Client: The target is a bacterial glyoxalase, possibly a single domain of it, and the binder is a minibinder of 68 residues. These are the two starting sequences.

Target: MRIGFVRVFVSDFKKSIEFYTRTLGMELDYTDGCYWAQFKSGDDVSLAIESCEPARMEEGSKLVGRFVGVTLLVEDISKTYTQLCDKQVEFTGPPEKQSWGGTLAHFKDPSGNVLTIMESKS

Starting binder: SELEERIRDAAREVYGEDADYAIEYYLDAVEGSDESRAFLEKAFRENDDSEEVFDAYVEWRRGRRGRR

Co-folded model of the target and the binder:
């Protein structure tokens, strides 16, 4: 048993593709129509975005626009934060050091999902 | 197009307050895929129940998802 995907539900697939590729700089691996895209992560777990089906919108509002628990590792969080702010990415606050030692910031995708960047010391 | 108008009308009938989202969802699908367009055109011709048409489409598309 292995983790294959982390699925992020989105409400505007085309806008989300643009955000994850051009704004966040992720490399597209595979798409299936206008409802599934997965991004390259080498041998790691793949992040995917998935359009929420209309029959599930009430349940999908619980799936879309949530804190999704995805943490993206970055080399220089202050630089990344500034670059993403310049691209109009909405952060809930600036990078902050946590009591356990990590430095984090949280941002929203176009669907209101909340993701995290964390500094990975090299 | 005739299909796009049928999608708008059917989505308003089926999804109520979520109709605007459903309209964009299915219009994006048919714009991005000739196969999706053909499927929905055939399904609307053969079935008067709009909810069943949309459910059949979603099920058909799910069967295709893992084919890469």
């Amino acid at each position: 048993m292995r983790i294959g995907f982390v699925r992020v539900f989105v409400s505007d697939f085309k806008k989300s593709i643009e955000f994850y590729t051009r704004t966040l700089g992720m490399e597209l691996d595979y798409t299936d129509g206008c409802y599934w895209a997965q991004f390259k992560s080498g041998d790691d777990v793949s992040l995917a975005i998935e359009s929420c089906e209309p029959a599930r919108m009430e349940e999908g509002s619980k799936l879309v626009g949530r804190f999704v628990g995805v943490t993206l590792l970055v080399e220089d969080i202050s630089k990344t934060y500034t670059q993403l702010c310049d691209k109009q990415v909405e952060f809930t606050g600036p990078p902050e050091k946590q009591s356990w030692g990590g430095t984090l910031a949280h941002f929203k995708d176009p669907s209101g999902n909340v993701l995290t960047i964390m500094e990975s010391k090299s | 197009s005739e299909l796009e108008e049928r999608i708008r009308d059917a989505a308003r009938e089926v999804y109520g307050e979520d109709a605007d989202y459903a309209i964009e969802y299915y219009l994006d699908a048919v714009e991005g895929s000739d196969e999706s367009r053909a499927f929905l055109e055939k399904a609307f011709r053969e079935n008067d129940d709009s909810e069943e048409v949309f459910d059949a489409y979603v099920e058909w598309r799910r069967g295709r998802r893992g084919r890469r």

What is this protein, and what does the site look like?

Consultant: Glyoxalases are best known for helping cells clear methylglyoxal, a toxic by-product of sugar breakdown. The site on this target is mixed. Loops supply Ser11, Asp12, Cys52, Glu53, Pro54, Ala55 and Arg56; helices add Phe13, Lys14, Met57, Glu58 and Ser61; strands add Asp32, Tyr35 and Ser51. So greasy patches sit beside charges of both signs. The structures and binding effects discussed here are all computed, plausible estimates from a model that nobody has checked by experiment.

Client: The first mutant is D18Y+E24N+V58D. Position 18 is in a loop, 24 in helix 2 and 58 in helix 4 of the binder. What happens?

Consultant: It is predicted to boost binding greatly, and it becomes the parent sequence. The starting binder has no reliable placement on the target, so there are no old contacts to compare. In the new model, the binder's Tyr18 rests against the target's Met57, Glu58 and Ser61 and hydrogen-bonds to Ser61. Asn24 only grazes Ser11, Asp12 and Phe13, while Asp58 touches Glu53 despite their matching negative charges. The three replacements came together, so the gain can't be assigned to any one.

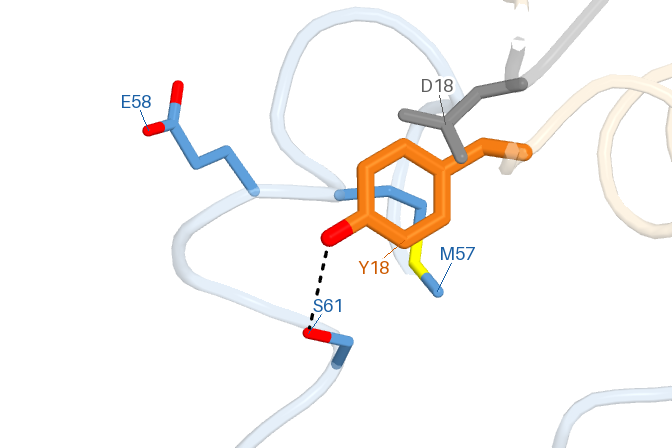
Close-up of D18Y, with the old side chain in gray, the new one in orange and the target's Met57, Glu58 and Ser61 in blue. Throughout, dashed lines are the polar contacts of just the one model drawn; the text counts only contacts that most of the models share.

Client: Next is D28Q, in the binder's helix 2. How does that compare with the parent sequence?

Consultant: Predicted binding is stronger, and this mutant is the new parent sequence. The binder's Asp28 lies against the target's Cys34, with its negative charge near that of Asp12. Gln28 keeps the Cys34 contact, adds Lys14, and hydrogen-bonds to Asp12 and to the backbone of Lys14. A likely reason is that a neutral, polar side chain removes the repulsion and can still hydrogen-bond.

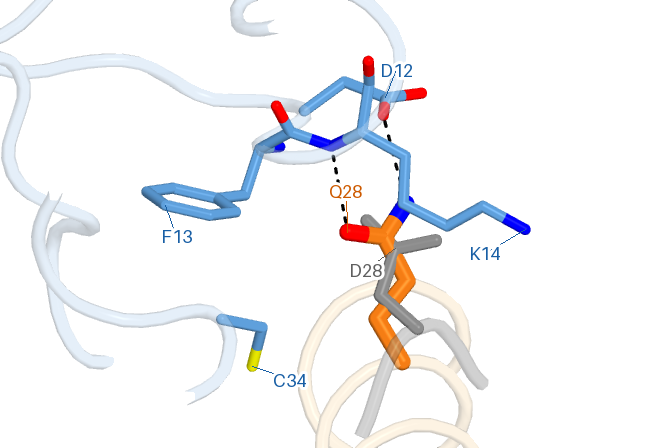
Close-up of D28Q beside the target's Asp12, Phe13, Lys14 and Cys34.

Client: What about V30I, also in helix 2?

Consultant: It is computed to be unfavorable, so Val30 stays. Neither the binder's Val30 nor Ile30 has a lasting contact with the target, so the contacts don't explain the loss.

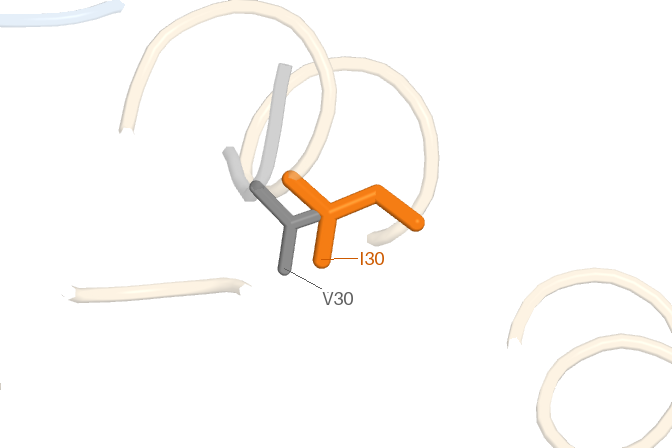
Close-up of V30I, with no target residue near enough to be drawn.

Client: Then Y21E, again in helix 2. What does that replacement do?

Consultant: This is a poorer predicted binder, and the parent sequence stands. The binder's Tyr21 packs against the target's Ser11, Cys52, Pro54 and Met57, and its side chain hydrogen-bonds to the backbone of Cys52. Glu21 keeps only Ser11 and Met57. Nearby, Asn24 loses a hydrogen bond to Asp12 and Asp58 its contact with Glu53, though Tyr25 gains Cys52. The lost hydrogen bond to Cys52 probably contributes.

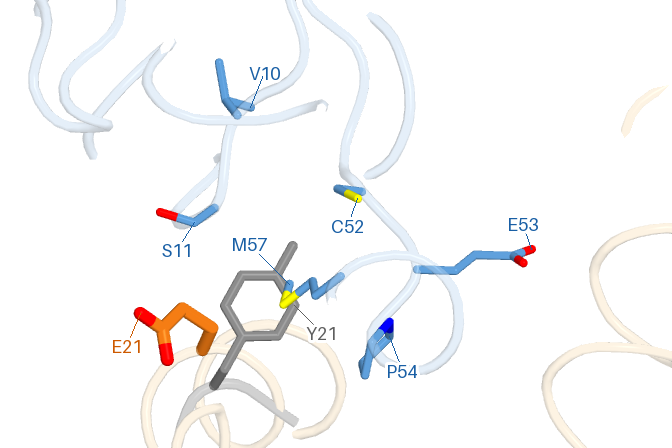
Close-up of Y21E near the target's Val10, Ser11, Cys52, Glu53, Pro54 and Met57.

Client: Suppose the glutamine at position 28 is replaced: Q28M. What is the effect?

Consultant: The modelled interaction gets much weaker, and Gln28 is kept. Its hydrogen bonds to the target's Asp12 and the Lys14 backbone vanish, and Met28 only brushes Cys34. Asn24 also loses its hydrogen bond to Asp12, and the binder's Arg68 leaves Trp36. Methionine is about as long as glutamine but lacks its hydrogen-bonding amide, which may be why it suits this polar spot badly.

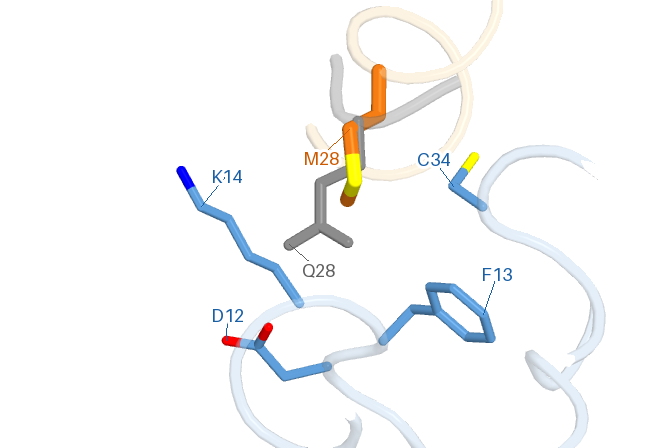
Close-up of Q28M with the target's Asp12, Phe13, Lys14 and Cys34.

Client: D58R swaps a negative charge for a positive one in helix 4, beside the target's Glu53. What does the model say?

Consultant: It is predicted to diminish binding, so Asp58 remains. Both Asp58 and Arg58 of the binder touch the target's Glu53. Opposite charges ought to suit each other better than matching ones, so the contacts leave this result unexplained.

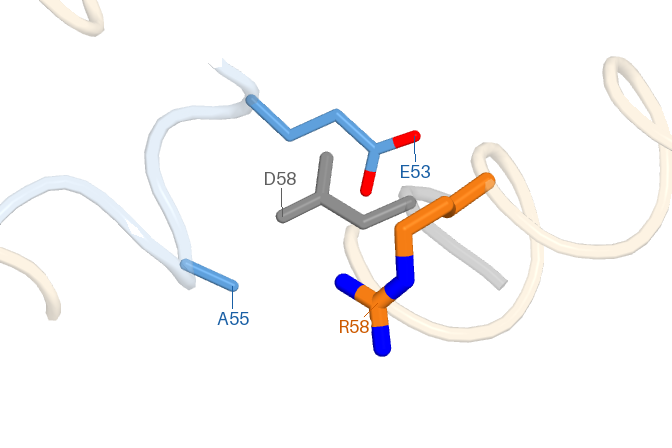
Close-up of D58R near the target's Glu53 and Ala55.

Client: Back at position 21, how does Y21R fare?

Consultant: Much worse: predicted binding is far weaker, and Tyr21 stays. Like Glu21, Arg21 keeps the target's Ser11 and Met57 but loses Cys52 and Pro54, along with the hydrogen bond to the Cys52 backbone. The binder's Asp58 also lets go of Glu53. Losing the tyrosine's hydrogen bond is again a plausible part of the cause.

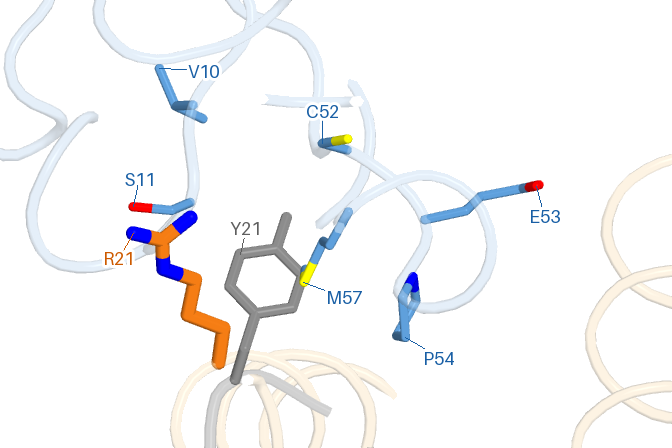
Close-up of Y21R near the target's Val10, Ser11, Cys52, Glu53, Pro54 and Met57.

Client: A22L puts a larger side chain next door in helix 2. Better or worse?

Consultant: It is computed to be highly unfavorable, and the parent sequence is unchanged. The binder's Ala22 sits against the target's Pro54, whereas the leucine mutant has no dependable placement at all. Perhaps the bulkier side chain doesn't fit where alanine does.

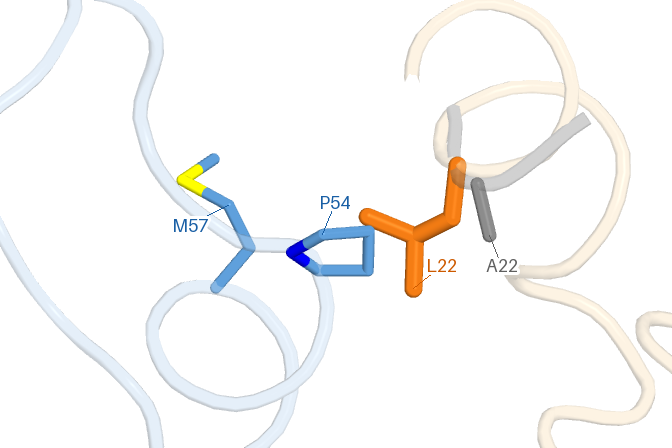
Close-up of A22L, with the mutant laid onto the earlier design's pose beside the target's Pro54 and Met57.

Client: And Y15K, in helix 1?

Consultant: This is a far poorer predicted binder, so Tyr15 is retained. The binder's Tyr15 packs against the target's Pro54 and Glu58, and with Lys15 the model finds no trustworthy pose. Lysine could attract Glu58, but it has no aromatic ring to lay against proline, which may matter more.

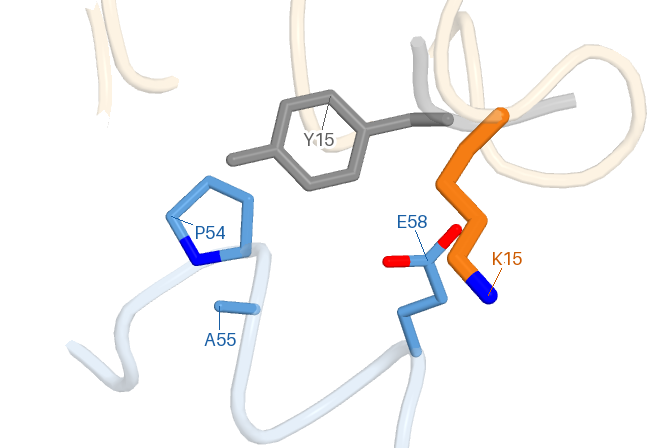
Close-up of Y15K, with the mutant laid onto the earlier design's pose beside the target's Pro54, Ala55 and Glu58.

Client: The next mutant combines Y21E+Q28D+D58V. How does it do?

Consultant: The modelled interaction weakens severely, and none of the three is adopted. The parent's contacts are those of Tyr21 with Ser11, Cys52, Pro54 and Met57, of Gln28 with Asp12, Lys14 and Cys34, and of Asp58 with Glu53. The mutant has no reliable pose to set against them. Y21E alone is already unfavorable, and Q28D restores a negative charge near the target's Asp12, but the shares can't be separated.

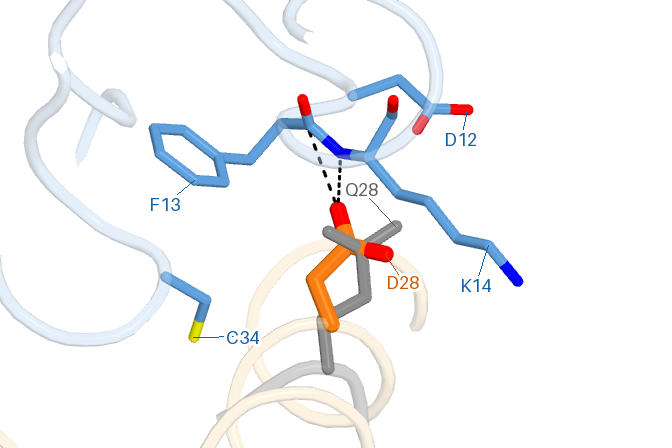
Close-up of Q28D near the target's Asp12, Phe13, Lys14 and Cys34.

Client: R68K changes the binder's last residue, in a loop, and keeps its positive charge. Does it matter?

Consultant: It does: the mutant is a better predicted binder and becomes the parent sequence. Oddly, Arg68 packs against the target's Trp36, while Lys68 has no steady contact. The contacts therefore don't account for the gain.

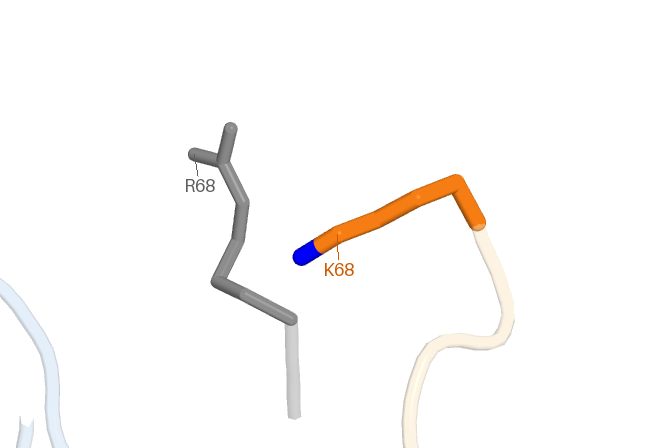
Close-up of R68K, with the old binder laid onto the new pose and no target residue near enough to be drawn.

Client: Now R6K+E31Q+Y57F, in helices 1, 2 and 4. What is predicted?

Consultant: Binding is predicted to drop sharply, so all three replacements are left out. Position 6 touches nothing before or after. The binder's Glu31 trades a salt bridge with the target's Lys14 for a hydrogen bond, and Phe57 loses the hydrogen bond Tyr57 makes to Tyr35. Tyr18 also loses Ser61, while Arg62 moves away from the like-charged Arg56. Weaker polar pairing is a reasonable suspect, but no single replacement can be blamed.

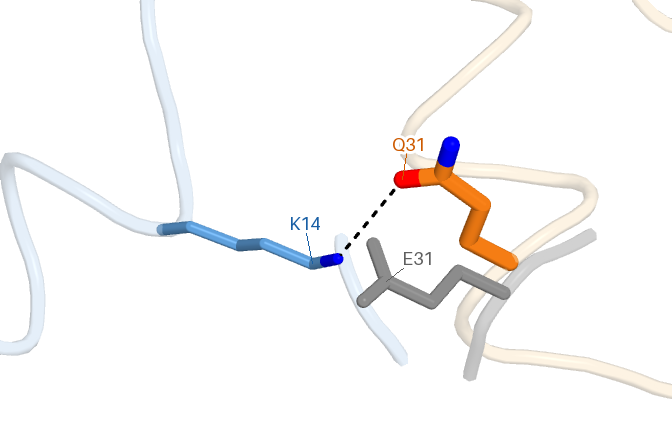
Close-up of E31Q beside the target's Lys14.

Client: Y21F removes only the hydroxyl from Tyr21. How much does that change?

Consultant: A great deal: predicted binding is far weaker, and Tyr21 stays. Phe21 still packs against the target's Ser11, Cys52, Pro54 and Met57, but the hydrogen bond to the Cys52 backbone is gone. Elsewhere, Tyr15 loses Ala55, and Tyr18 swaps its Ser61 contacts for a hydrogen bond to the Met57 backbone. All three replacements tried here lose the Cys52 hydrogen bond, so it probably matters, though that doesn't explain why phenylalanine does worse than glutamate.

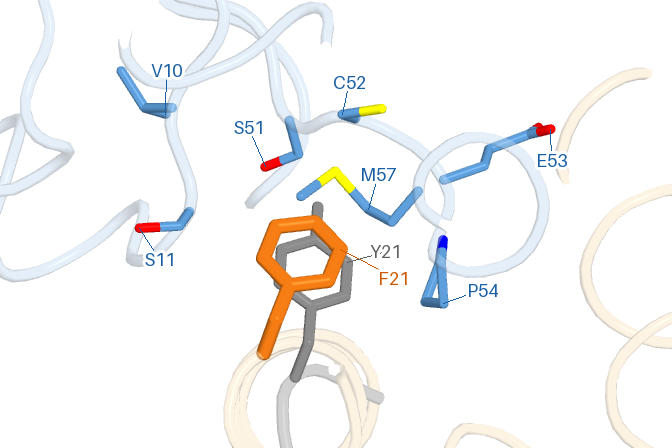
Close-up of Y21F near the target's Val10, Ser11, Ser51, Cys52, Glu53, Pro54 and Met57.

Client: At position 15, what does Y15L do?

Consultant: It is predicted to diminish binding heavily, and Tyr15 is kept. In the current parent sequence Tyr15 packs against the target's Pro54 and Ala55; the leucine mutant has no dependable pose. Leucine is greasy but not aromatic, so with Y15K also failing, the ring itself seems to be what counts.

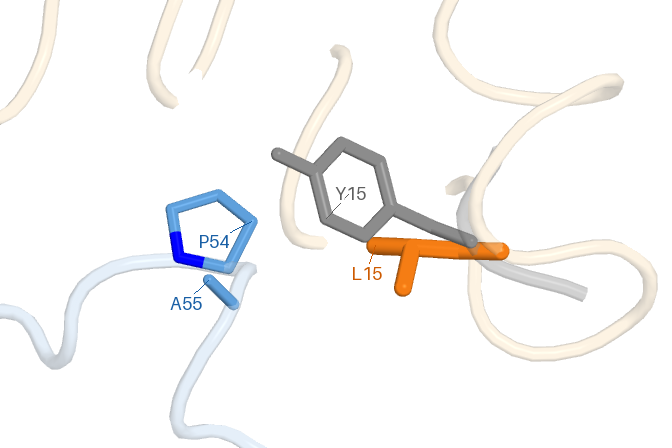
Close-up of Y15L, with the mutant laid onto the earlier design's pose beside the target's Pro54 and Ala55.

Client: R8E reverses a charge in helix 1. What follows?

Consultant: The replacement is computed to be unfavorable, and Arg8 remains. Neither Arg8 nor Glu8 touches the target steadily. Tyr15 shifts from Ala55 to Glu58, and Tyr18 loses its packing and hydrogen bond with Ser61. Those losses fit a weaker interface, but the contacts don't show how position 8 causes them.

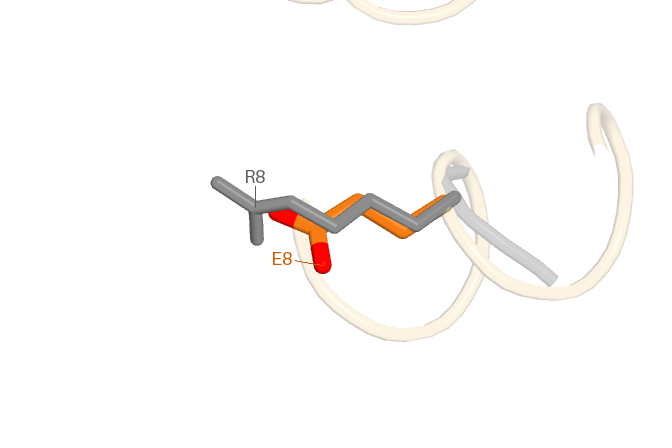
Close-up of R8E, with no target residue near enough to be drawn.

Client: Q28N keeps the amide but shortens the side chain. Is that enough?

Consultant: Not according to the model: this is a poorer predicted binder, and Gln28 stays. Asn28 still touches the target's Cys34 but loses Lys14 and both hydrogen bonds, to Asp12 and the Lys14 backbone. The shorter side chain probably can't reach them.

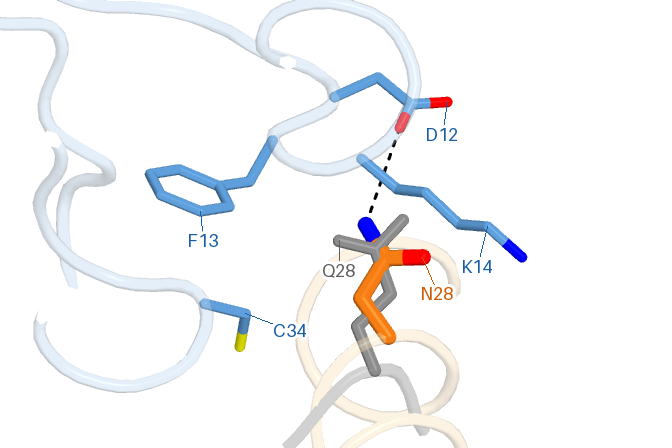
Close-up of Q28N beside the target's Asp12, Phe13, Lys14 and Cys34.

Client: And D58E, which lengthens the acid in helix 4?

Consultant: Predicted binding is essentially unchanged, so the parent sequence is kept. Asp58 and Glu58 of the binder both touch the target's Glu53 with the same negative charge beside it, which fits the lack of any difference.

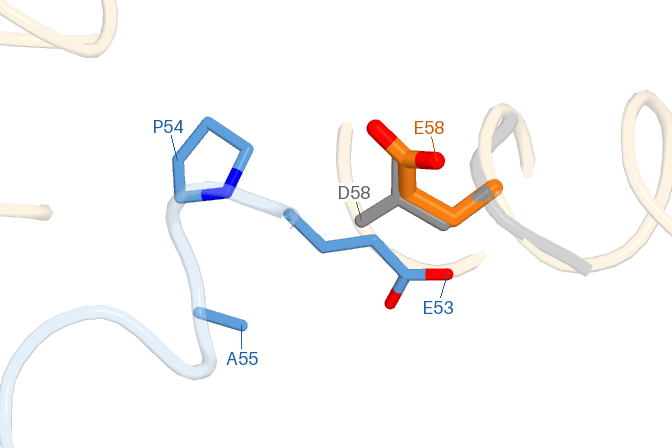
Close-up of D58E near the target's Glu53, Pro54 and Ala55.

Client: Which design finishes best, then?

Consultant: The R68K mutant, which also carries D18Y, E24N, V58D and D28Q. It is a far better predicted binder than the starting design, and its modelled interface is well defined.

Final binder: SELEERIRDAAREVYGEYADYAINYYLQAVEGSDESRAFLEKAFRENDDSEEVFDAYDEWRRGRRGRK

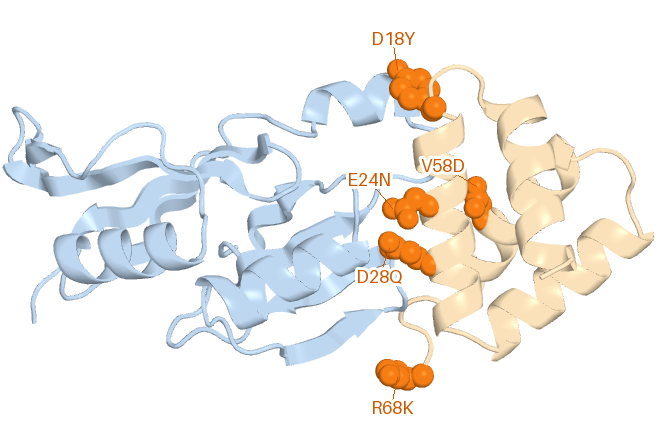
The whole final complex, with the target in pale blue, the binder in pale orange and the side chains changed from the start as orange spheres.

Client: What does this target want from a binder?

Consultant: The predictions favor an aromatic, partly polar surface around the target's Pro54. Position 15 needs tyrosine, since lysine and leucine both fail badly. Position 21 needs tyrosine with its hydroxyl, as glutamate, arginine and phenylalanine all weaken the modelled interaction. Position 22 should stay small, because leucine there is strongly unfavorable.

Facing Asp12 and Lys14, position 28 wants a neutral side chain as long as glutamine that can hydrogen-bond. Aspartate, asparagine and methionine all do worse, although aspartate's return came with other replacements. At position 58 either acid serves and arginine is worse, for reasons the contacts don't reveal.

Other lessons are less certain. Tyr18, with its contacts to Met57, Glu58 and Ser61, arrived in a favorable group. Glu31 pairs with Lys14 and Tyr57 with Tyr35, but they were changed only together, so keeping both is the cautious choice. Tyr25 packs against Tyr35, Ser51, Glu53 and Pro54, and Arg61 and Arg62 form salt bridges with Glu53; none of these three was varied. Finally, residues that don't touch the target still deserve care: V30I and R8E are unfavorable, while R68K helps, and the contacts explain none of them.